Target, a type IV pilin from Halorubrum sp. Atlit-26R: MDTLKSSASSSNLTRRLGLGDQLGDTAPQATFTIDDNSTDTINITKTGGQSIDGDDLALSVDGERVNESIGGGPWQTGERRQISSDSEFAGGEAVVRIIHDPSGNAIFERTWDFS

Starting antibody Fv: VH: EVKLVESGGGLVKPGGSLKLSCAASGFTLSDYLMSWIRQTPEKRLEWVATITIGRGITYYPDSVKGRFTISKDNARNTLYLQMSSLRSGDTALYYCTRTNGDLGYVDVWGQGTTVTVSS VL: DVLMTQTPLSLPVSLGDQASISCRSSQSLVDKNGNNFLEWYLQKPGQSPKLLIYKASKRASGVPDRFSGSGSGTDFTLKISRVEAEDLGVYYCFQNLKRPGTFGSGTKLEIK

The predicted pose of the binder on its target:
């Protein structure tokens, strides 16, 4: 069981930050883990929850969208996706989000230290 | 409840400097992407600065890059715009804004503070 | 930069009329999933701009249903089915899909 600061679930983060007025009513529920990154890619594994169409998802870093979509069609539990940014990641600790465009909600947020 | 209030505008000569402030209330400034948008006397709206959450990465259009600096003070919940080497083309009403940078729209605007650059 | 062209620049109307405002972008604002990243803002006299429409067609909270947005790609339209006095002001389209975000030149909706 993770503490609130060490690994926040999408539902906890949405509630704590006040994102989305629907609080997951129209957003799918899913869990993810960040595996590693390169200068302009990040690898993320979906670890649980509903299948989500990757074409409905976007990556956000430090509150700024960094791609048009994650892509790849339906994202199943256990699948790892390499997600590209339109620009290089700056080094250091950043806030990484997965945005579900149809609902307008962040469904995942985690601090990640880019190398 | 959510509110942005700009201050620090005024009359300044070309080549001069001015620092604008924006007090945020009803939300934590460090949780949001913040921007400055200006409205010229011709009523054109122009984006002039953005600062991200977390690392505080800053962005500027070429028209102000090197002359304007956006910054924030999280303890005071306040956003700033330091302007230098001001030109007559910088005359505008300057808005502090909160942007949903994930979806690309501006959801909160202040009332603005006027900067006039005139000899 | 993405150039946003609005027409007309001035739109005189009588109260109760239908109004139609056009916005054209120099680059496509649709992503590969069909989402159009185009907003409409209204600036009433003496006020700051406020969001009316996002994603080309979705009304922001509290916006009356007489406002509707349509279009895709590079051509977008805002329609007001029955103009009320509260609708007068300057309308701006805006894109922030391509950095930097850019506004249209504005359309002033005013009484004939």
């Amino acid at each position: 069981m993770d503490t609130l600061k060490s690994s926040a679930s999408s539902s906890n983060l949405t509630r704590r930050l006040g994102l989305g007025d629907q609080l997951g009513d129209t957003a799918p529920q899913a869990t993810f883990t960040i595996d590693d990154n390169s200068t302009d890619t990040i690898n993320i594994t979906k670890t649980g929850g509903q299948s989500i169409d990757g074409d409905d998802l976007a990556l956000s870093v430090d509150g700024e969208r960094v791609n048009e979509s994650i892509g790849g069609g339906p994202w199943q539990t256990g699948e790892r996706r390499q997600i590209s940014s339109d620009s290089e990641f700056a080094g250091g600790e950043a806030v990484v989000r997965i945005i579900h465009d149809p609902s307008g909600n962040a469904i995942f947020e985690r601090t990640w230290d880019f190398s | 409840e959510v509110k942005l209030v700009e201050s620090g505008g005024g009359l300044v000569k070309p080549g001069g400097s001015l620092k604008l402030s924006c007090a945020a209330s009803g939300f934590t400034l460090s949780d949001y992407l913040m921007s400055w948008i200006r409205q010229t006397p011709e009523k054109r709206l122009e984006w002039v600065a953005t600062i991200t959450i977390g690392r505080g990465i800053t962005y500027y259009p070429d028209s102000v890059k090197g002359r304007f600096t956006i910054s924030k003070d999280n303890a005071r919940n306040t956003l700033y715009l330091q302007m230098s080497s001001l030109r007559s083309g910088d005359t505008a009403l300057y808005y502090c804004t909160r942007t949903n940078g994930d979806l690309g729209y501006v959801d909160v605007w202040g009332q603005g503070t006027t900067v006039t650059v005139s000899s | 930069d993405v150039l946003m062209t609005q027409t007309p620049l001035s739109l005189p109307v009588s109260l109760g009329d239908q109004a139609s405002i056009s916005c054209r972008s120099s680059q496509s604002l649709v992503d590969k999933n069909g989402n159009n990243f185009l907003e409409w803002y209204l600036q009433k006299p003496g006020q700051s701009p406020k969001l009316l429409i996002y994603k080309a067609s979705k009304r922001a909270s509290g916006v009356p249903d007489r406002f509707s947005g349509s279009g895709s790609g590079t051509d977008f339209t805002l329609k007001i089915s029955r103009v009320e006095a509260e609708d007068l002001g300057v309308y701006y389209c805006f894109q922030n899909l391509k950095r930097p975000g850019t506004f249209g030149s504005g359309t002033k909706l005013e009484i004939k």

The site centered on target residues S60 to R65, a stretch containing the acidic D62 and E64, with R97 and I99 nearby. Binder residues are marked HC (heavy chain) or LC (light chain), unmarked residues belong to the target, and numbering is sequential along each chain. All structures, and every gain or loss of binding, were computed rather than measured. Each mutant was compared with its parent, the best design up to that point.

Modeling suggested that, upon HC L33F/Y59F, the binder lost affinity for the target. Both original side chains lay against E64, and HC Y59 also hydrogen-bonded to it. The mutant could not be placed reliably, but phenylalanine lacks the hydroxyl that this bond required.

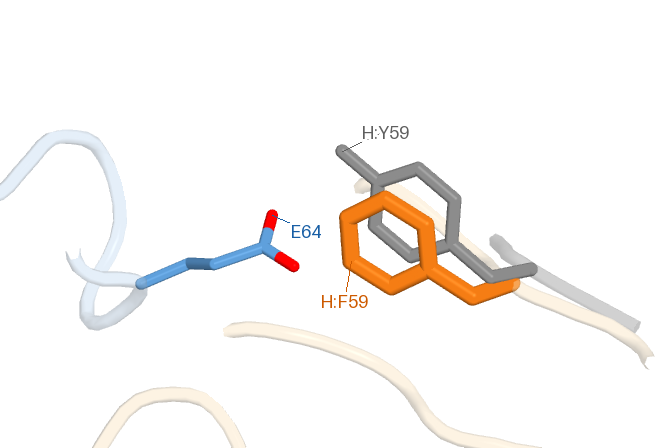
HC Y59F overlaid on the parent's pose beside E64, with the old side chain gray, the new one orange and target residues blue. These views use one predicted model apiece and draw its polar contacts as dashes; the description keeps to bonds found in a majority of the models.

HC D31W/I53R reduced predicted binding. HC D31 had only grazed the target, whereas HC I53 had rested on D62, G63 and V95 and formed a backbone hydrogen bond with D62. No dependable structure emerged, so crowding by the larger replacements remained a conjecture.

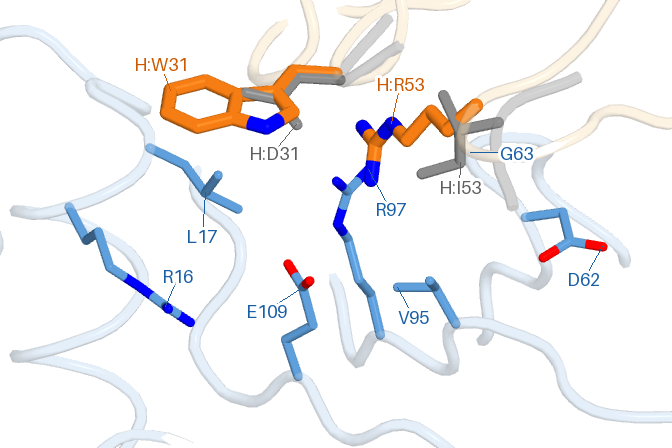
HC D31W/I53R overlaid on the parent's pose, near L17, D62, V95 and R97.

When HC I53R/G54H was introduced, the computed verdict was impairment. HC G54 had lain at the edge of D62. The new arrangement was uncertain, although arginine may have been too long for this spot or repelled by R97.

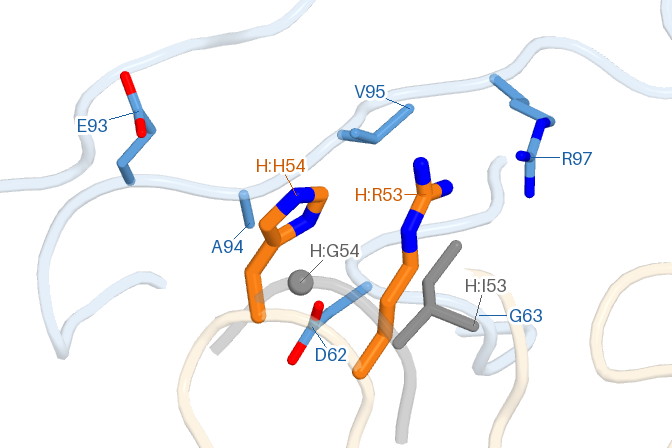
HC I53R/G54H with D62, G63, V95 and R97.

With HC I53G and LC D31G, the binder was predicted to rank below the parent, and its placement was unresolved. The replacements removed side chains that had touched the D62 patch and E68, respectively. Glycine may also have loosened both loops.

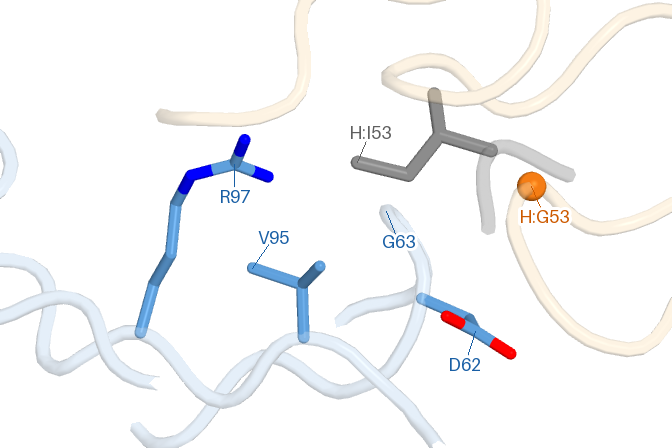
HC I53G with D62, G63, V95 and R97.

The mutant carrying HC R55D and LC D31E was modeled as an impaired binder. HC R55 had formed a salt bridge with D62 and a hydrogen bond to the backbone of A90. Although no trustworthy pose was found, an aspartate here would probably repel D62.

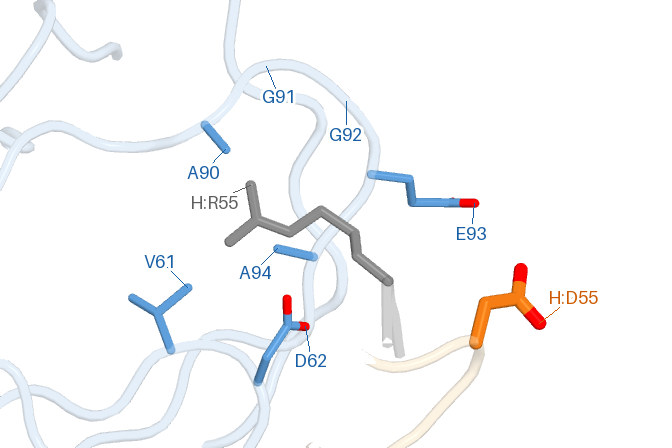
HC R55D overlaid on the parent's pose, near D62, A90 and E93.

Pairing HC R55D with LC R99K was a predicted setback, again without a settled structure. LC R99 had made a salt bridge with E64. Because lysine preserved that positive charge, the reversal at HC 55 was the likelier cause.

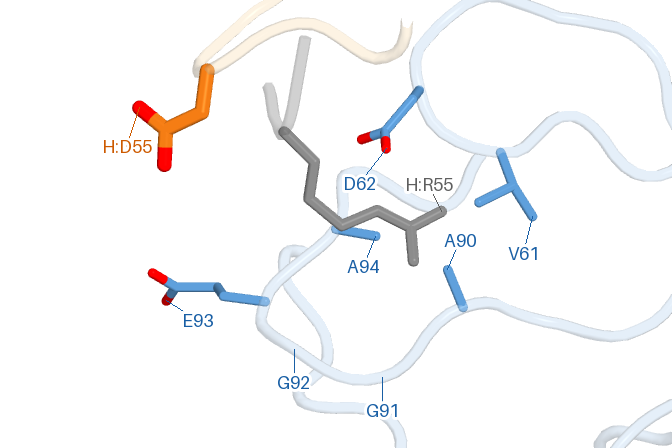
HC R55D superimposed on the parent's pose, with D62 and A90 through A94.

Calculations indicated that HC L33Y with LC N33T lowered affinity. The original residues had contacted the target's E64 and D55, respectively. With no reliable model of the mutant, the contacts did not explain the loss.

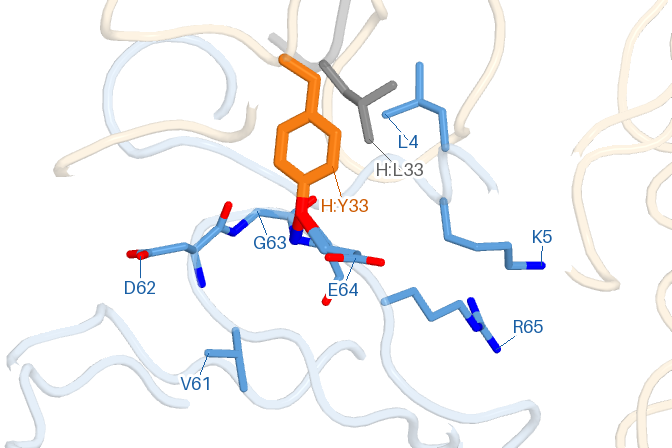
HC L33Y with target residues V61 through R65.

HC Y59W/D102F boosted predicted binding, and this mutant became the parent. HC D102 had hydrogen-bonded to S60 and paired with R97. Phenylalanine gave up both interactions, kept the backbone hydrogen bond to R65 and lay against I99 and G104, while the tryptophan lost the tyrosine's bond to E64. The pose also shifted, bringing LC N33 and LC N35 to S69 and LC F37 to N67. Nonpolar packing and the new light-chain contacts may have outweighed the lost polar bonds, although neither replacement was tested alone.

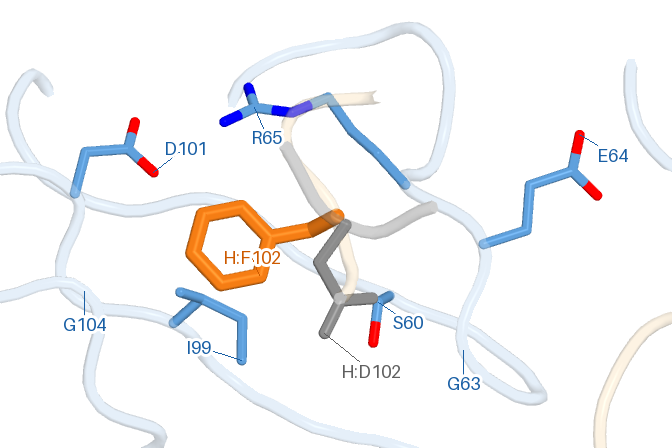
HC D102F with the target's S60, R65, I99 and G104.

When HC D31E/G101D was introduced, the computed verdict was a large improvement, and both replacements were carried forward. In the parent, HC G101 had merely brushed G63. Aspartate formed a hydrogen bond to S60, a salt bridge with R97 and a backbone hydrogen bond to R65. It thus recovered, from the neighboring position, the polar partners surrendered at HC 102. This was the probable source of the gain, since HC E31 only skimmed R16.

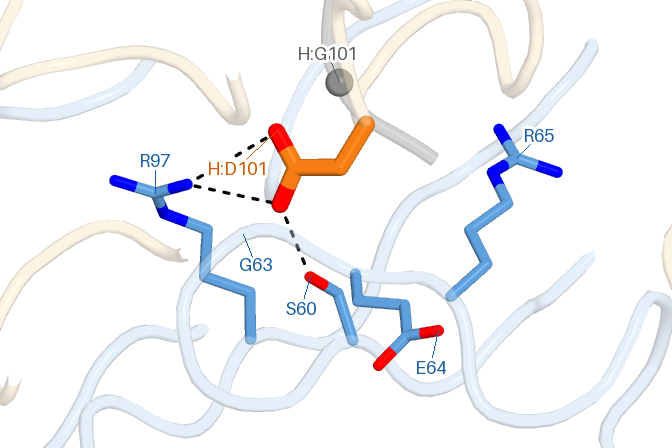
HC G101D with S60, G63, R65 and R97.

With HC D101G/F102E, the binder was predicted to rank far below the parent. The replacements removed the new aspartate and a ring that by then touched L17, R97, N105 and A106. The mutant's pose was uncertain, but an acid at HC 102 apparently could not substitute for that pair.

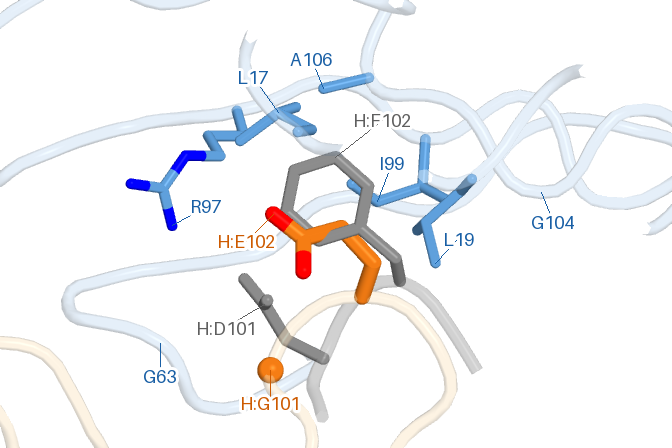
HC D101G/F102E with L17, R97, I99 and A106.

The HC I53K/G104Y mutant was modeled as a severely impaired binder. HC I53 had sat against D62 and G63, and HC G104 had lightly touched R65. No convincing complex was obtained, and either the added charge or the added bulk could have been responsible.

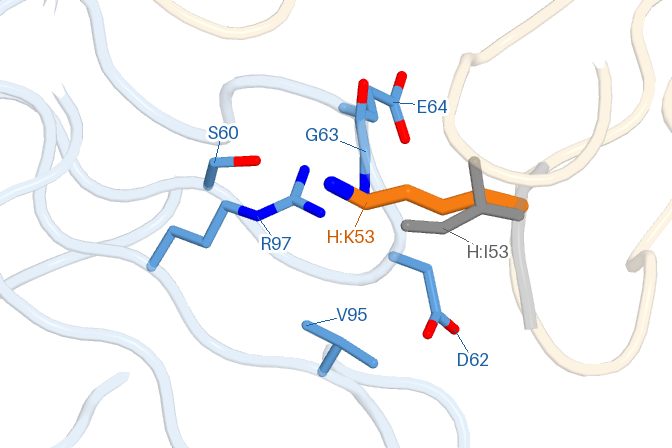
HC I53K overlaid on the parent's pose, near D62, G63 and R97.

HC I53A/L103I was a predicted improvement and supplied the next parent. Alanine kept the backbone bond and packing with D62 while releasing G63, and HC I103 remained peripheral, near L19 and R65. Elsewhere, HC R55 gained a hydrogen bond to the backbone of E88. A smaller residue may have let the loop settle, although the contacts offered only a partial explanation.

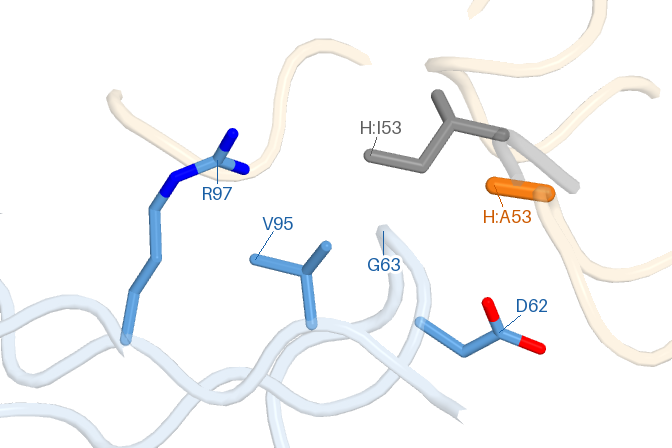
HC I53A with D62, G63, V95 and R97.

Modeling suggested that, upon HC F102S/G104D, the binder lost much of its affinity. Serine hydrogen-bonded to the backbone of the target's G104 but forfeited the ring's contacts with R16, R97, N105 and A106. HC D104 reached R65 at the price of approaching the like-charged E68. Lost packing and repulsion probably both contributed, and hydrogen bonds from HC T52 and HC G54 to D62 also disappeared.

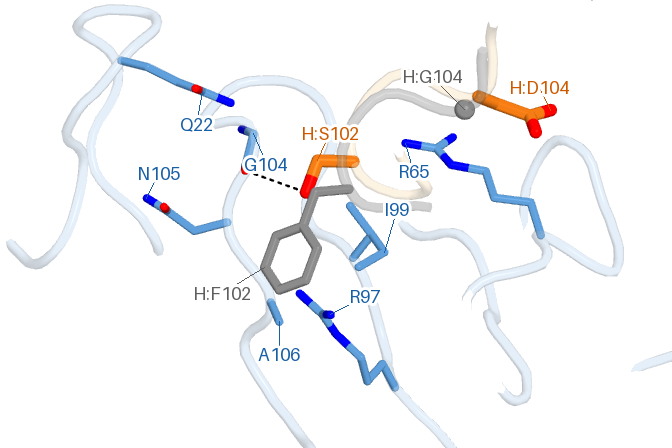
HC F102S/G104D with the target's R65, R97, G104 and A106.

HC R55T/G104E sharply reduced predicted binding and left no credible pose. The arginine had paired with D62, stretched along G91 to A94, and bonded to the backbones of E88 and A90. Threonine was presumably unable to replace its reach or charge, and the glutamate may have been repelled by E68.

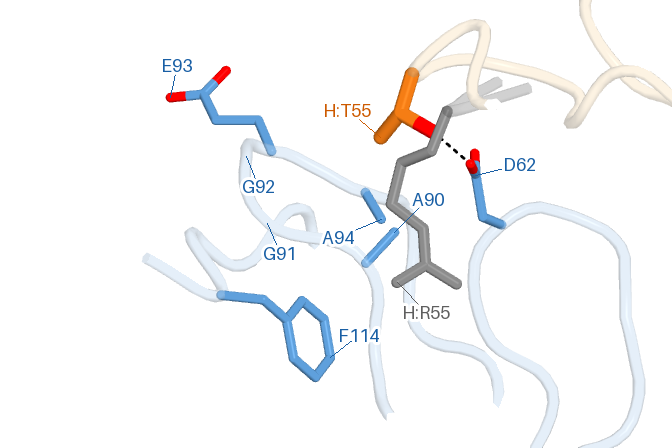
HC R55T with D62 and A90 through A94.

When HC Y32D/F102D was introduced, the computed verdict was severe impairment. Both aspartates formed salt bridges, HC D32 with R16, which the tyrosine had scarcely reached, and HC D102 with R97. However, the ring's packing vanished, as did hydrogen bonds to D62 and Q82. Charged groups must shed water in order to pair, and the new bridges apparently did not repay these losses.

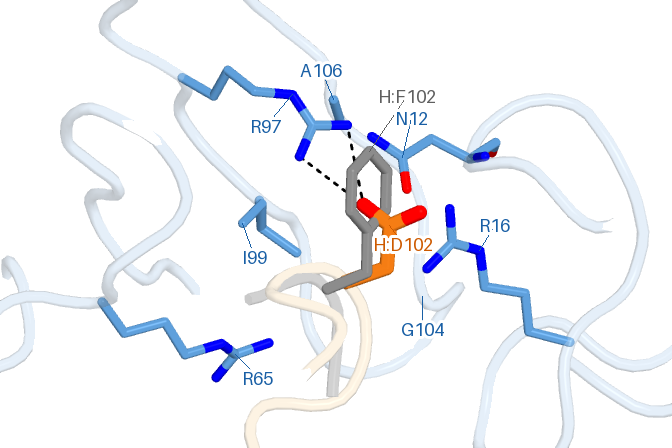
HC F102D with R16, R65, R97 and I99.

With HC W59Y/D101G, the binder was expected to rank far below the parent. Tyrosine made less contact with E64 than tryptophan had and did not regain its original hydrogen bond. Glycine lost the bonds to S60, R65 and R97, which was probably the greater cost.

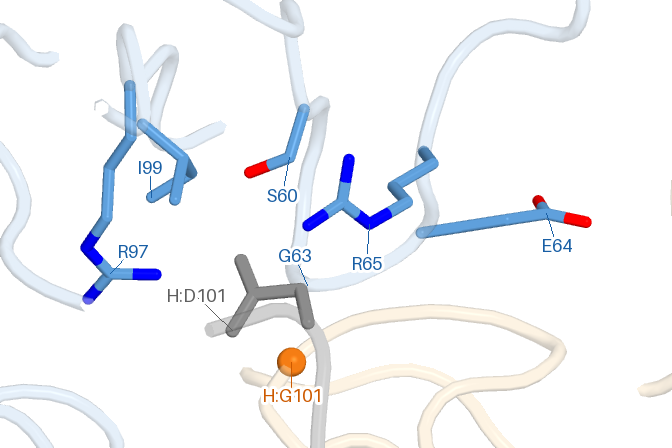
HC D101G with S60, G63, R65 and R97.

The HC Y32W/D101S mutant was modeled as a much weaker binder. Tryptophan found no stable partner. Serine retained contact with G63 and the backbone bond to R65 but lost the bonds to S60 and R97, and the hold on D62 also loosened. A small polar side chain therefore seemed insufficient in place of the carboxylate.

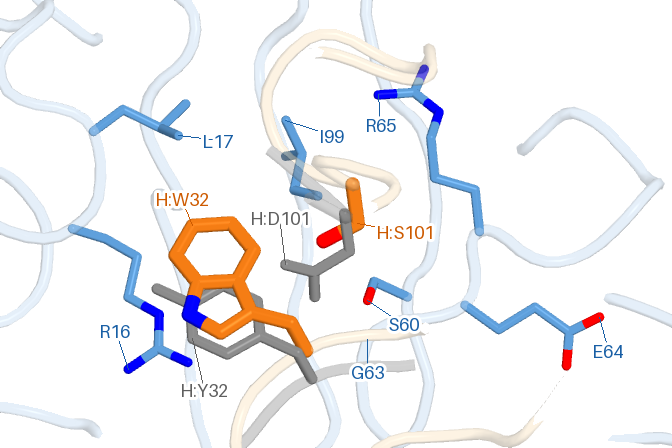
HC Y32W/D101S with R16, S60, G63 and R65.

The best design carried HC D31E/I53A/Y59W/G101D/D102F/L103I and an unchanged light chain. It was predicted to bind far better than the starting antibody, with a confidently modeled interface.

Final design: VH: EVKLVESGGGLVKPGGSLKLSCAASGFTLSEYLMSWIRQTPEKRLEWVATITAGRGITWYPDSVKGRFTISKDNARNTLYLQMSSLRSGDTALYYCTRTNDFIGYVDVWGQGTTVTVSS VL: DVLMTQTPLSLPVSLGDQASISCRSSQSLVDKNGNNFLEWYLQKPGQSPKLLIYKASKRASGVPDRFSGSGSGTDFTLKISRVEAEDLGVYYCFQNLKRPGTFGSGTKLEIK

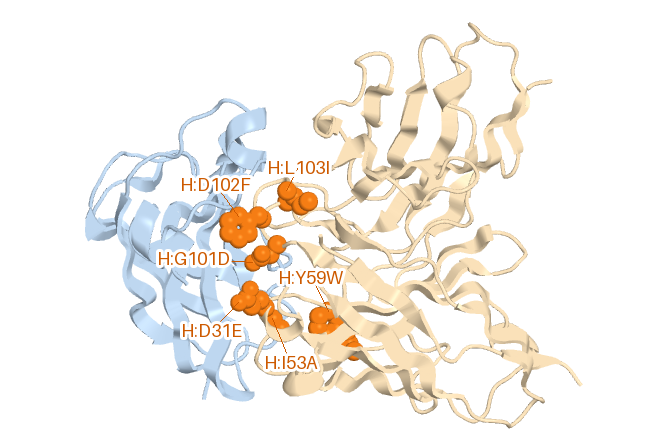
The final complex, with the target pale blue, the binder pale orange and side chains that differ from the start shown as orange spheres.

For this target, the predictions favored an acid beside an aromatic ring in the third heavy-chain binding loop: aspartate at HC 101 to engage S60 and R97, and phenylalanine at HC 102 to cover R16, R97, N105 and A106. They also favored arginine at HC 55, paired with D62, supported by hydrogen bonds from HC 52 to 54 and a small nonpolar residue at HC 53. HC L33, HC W59 and LC R99 surrounded E64. Polar light-chain residues bonded to S69, while LC K32, LC K55 and LC K98 paired with the target's E68, D101 and D86, respectively.

The predictions disfavored long basic residues or glycine at HC 53, aromatic rings at HC 33, and acidic or bulky residues at HC 104. They also argued against giving up HC R55, HC D101 or HC F102, even in exchange for new salt bridges. Because every mutant combined two replacements, these preferences remained inferences from contacts and recurring outcomes.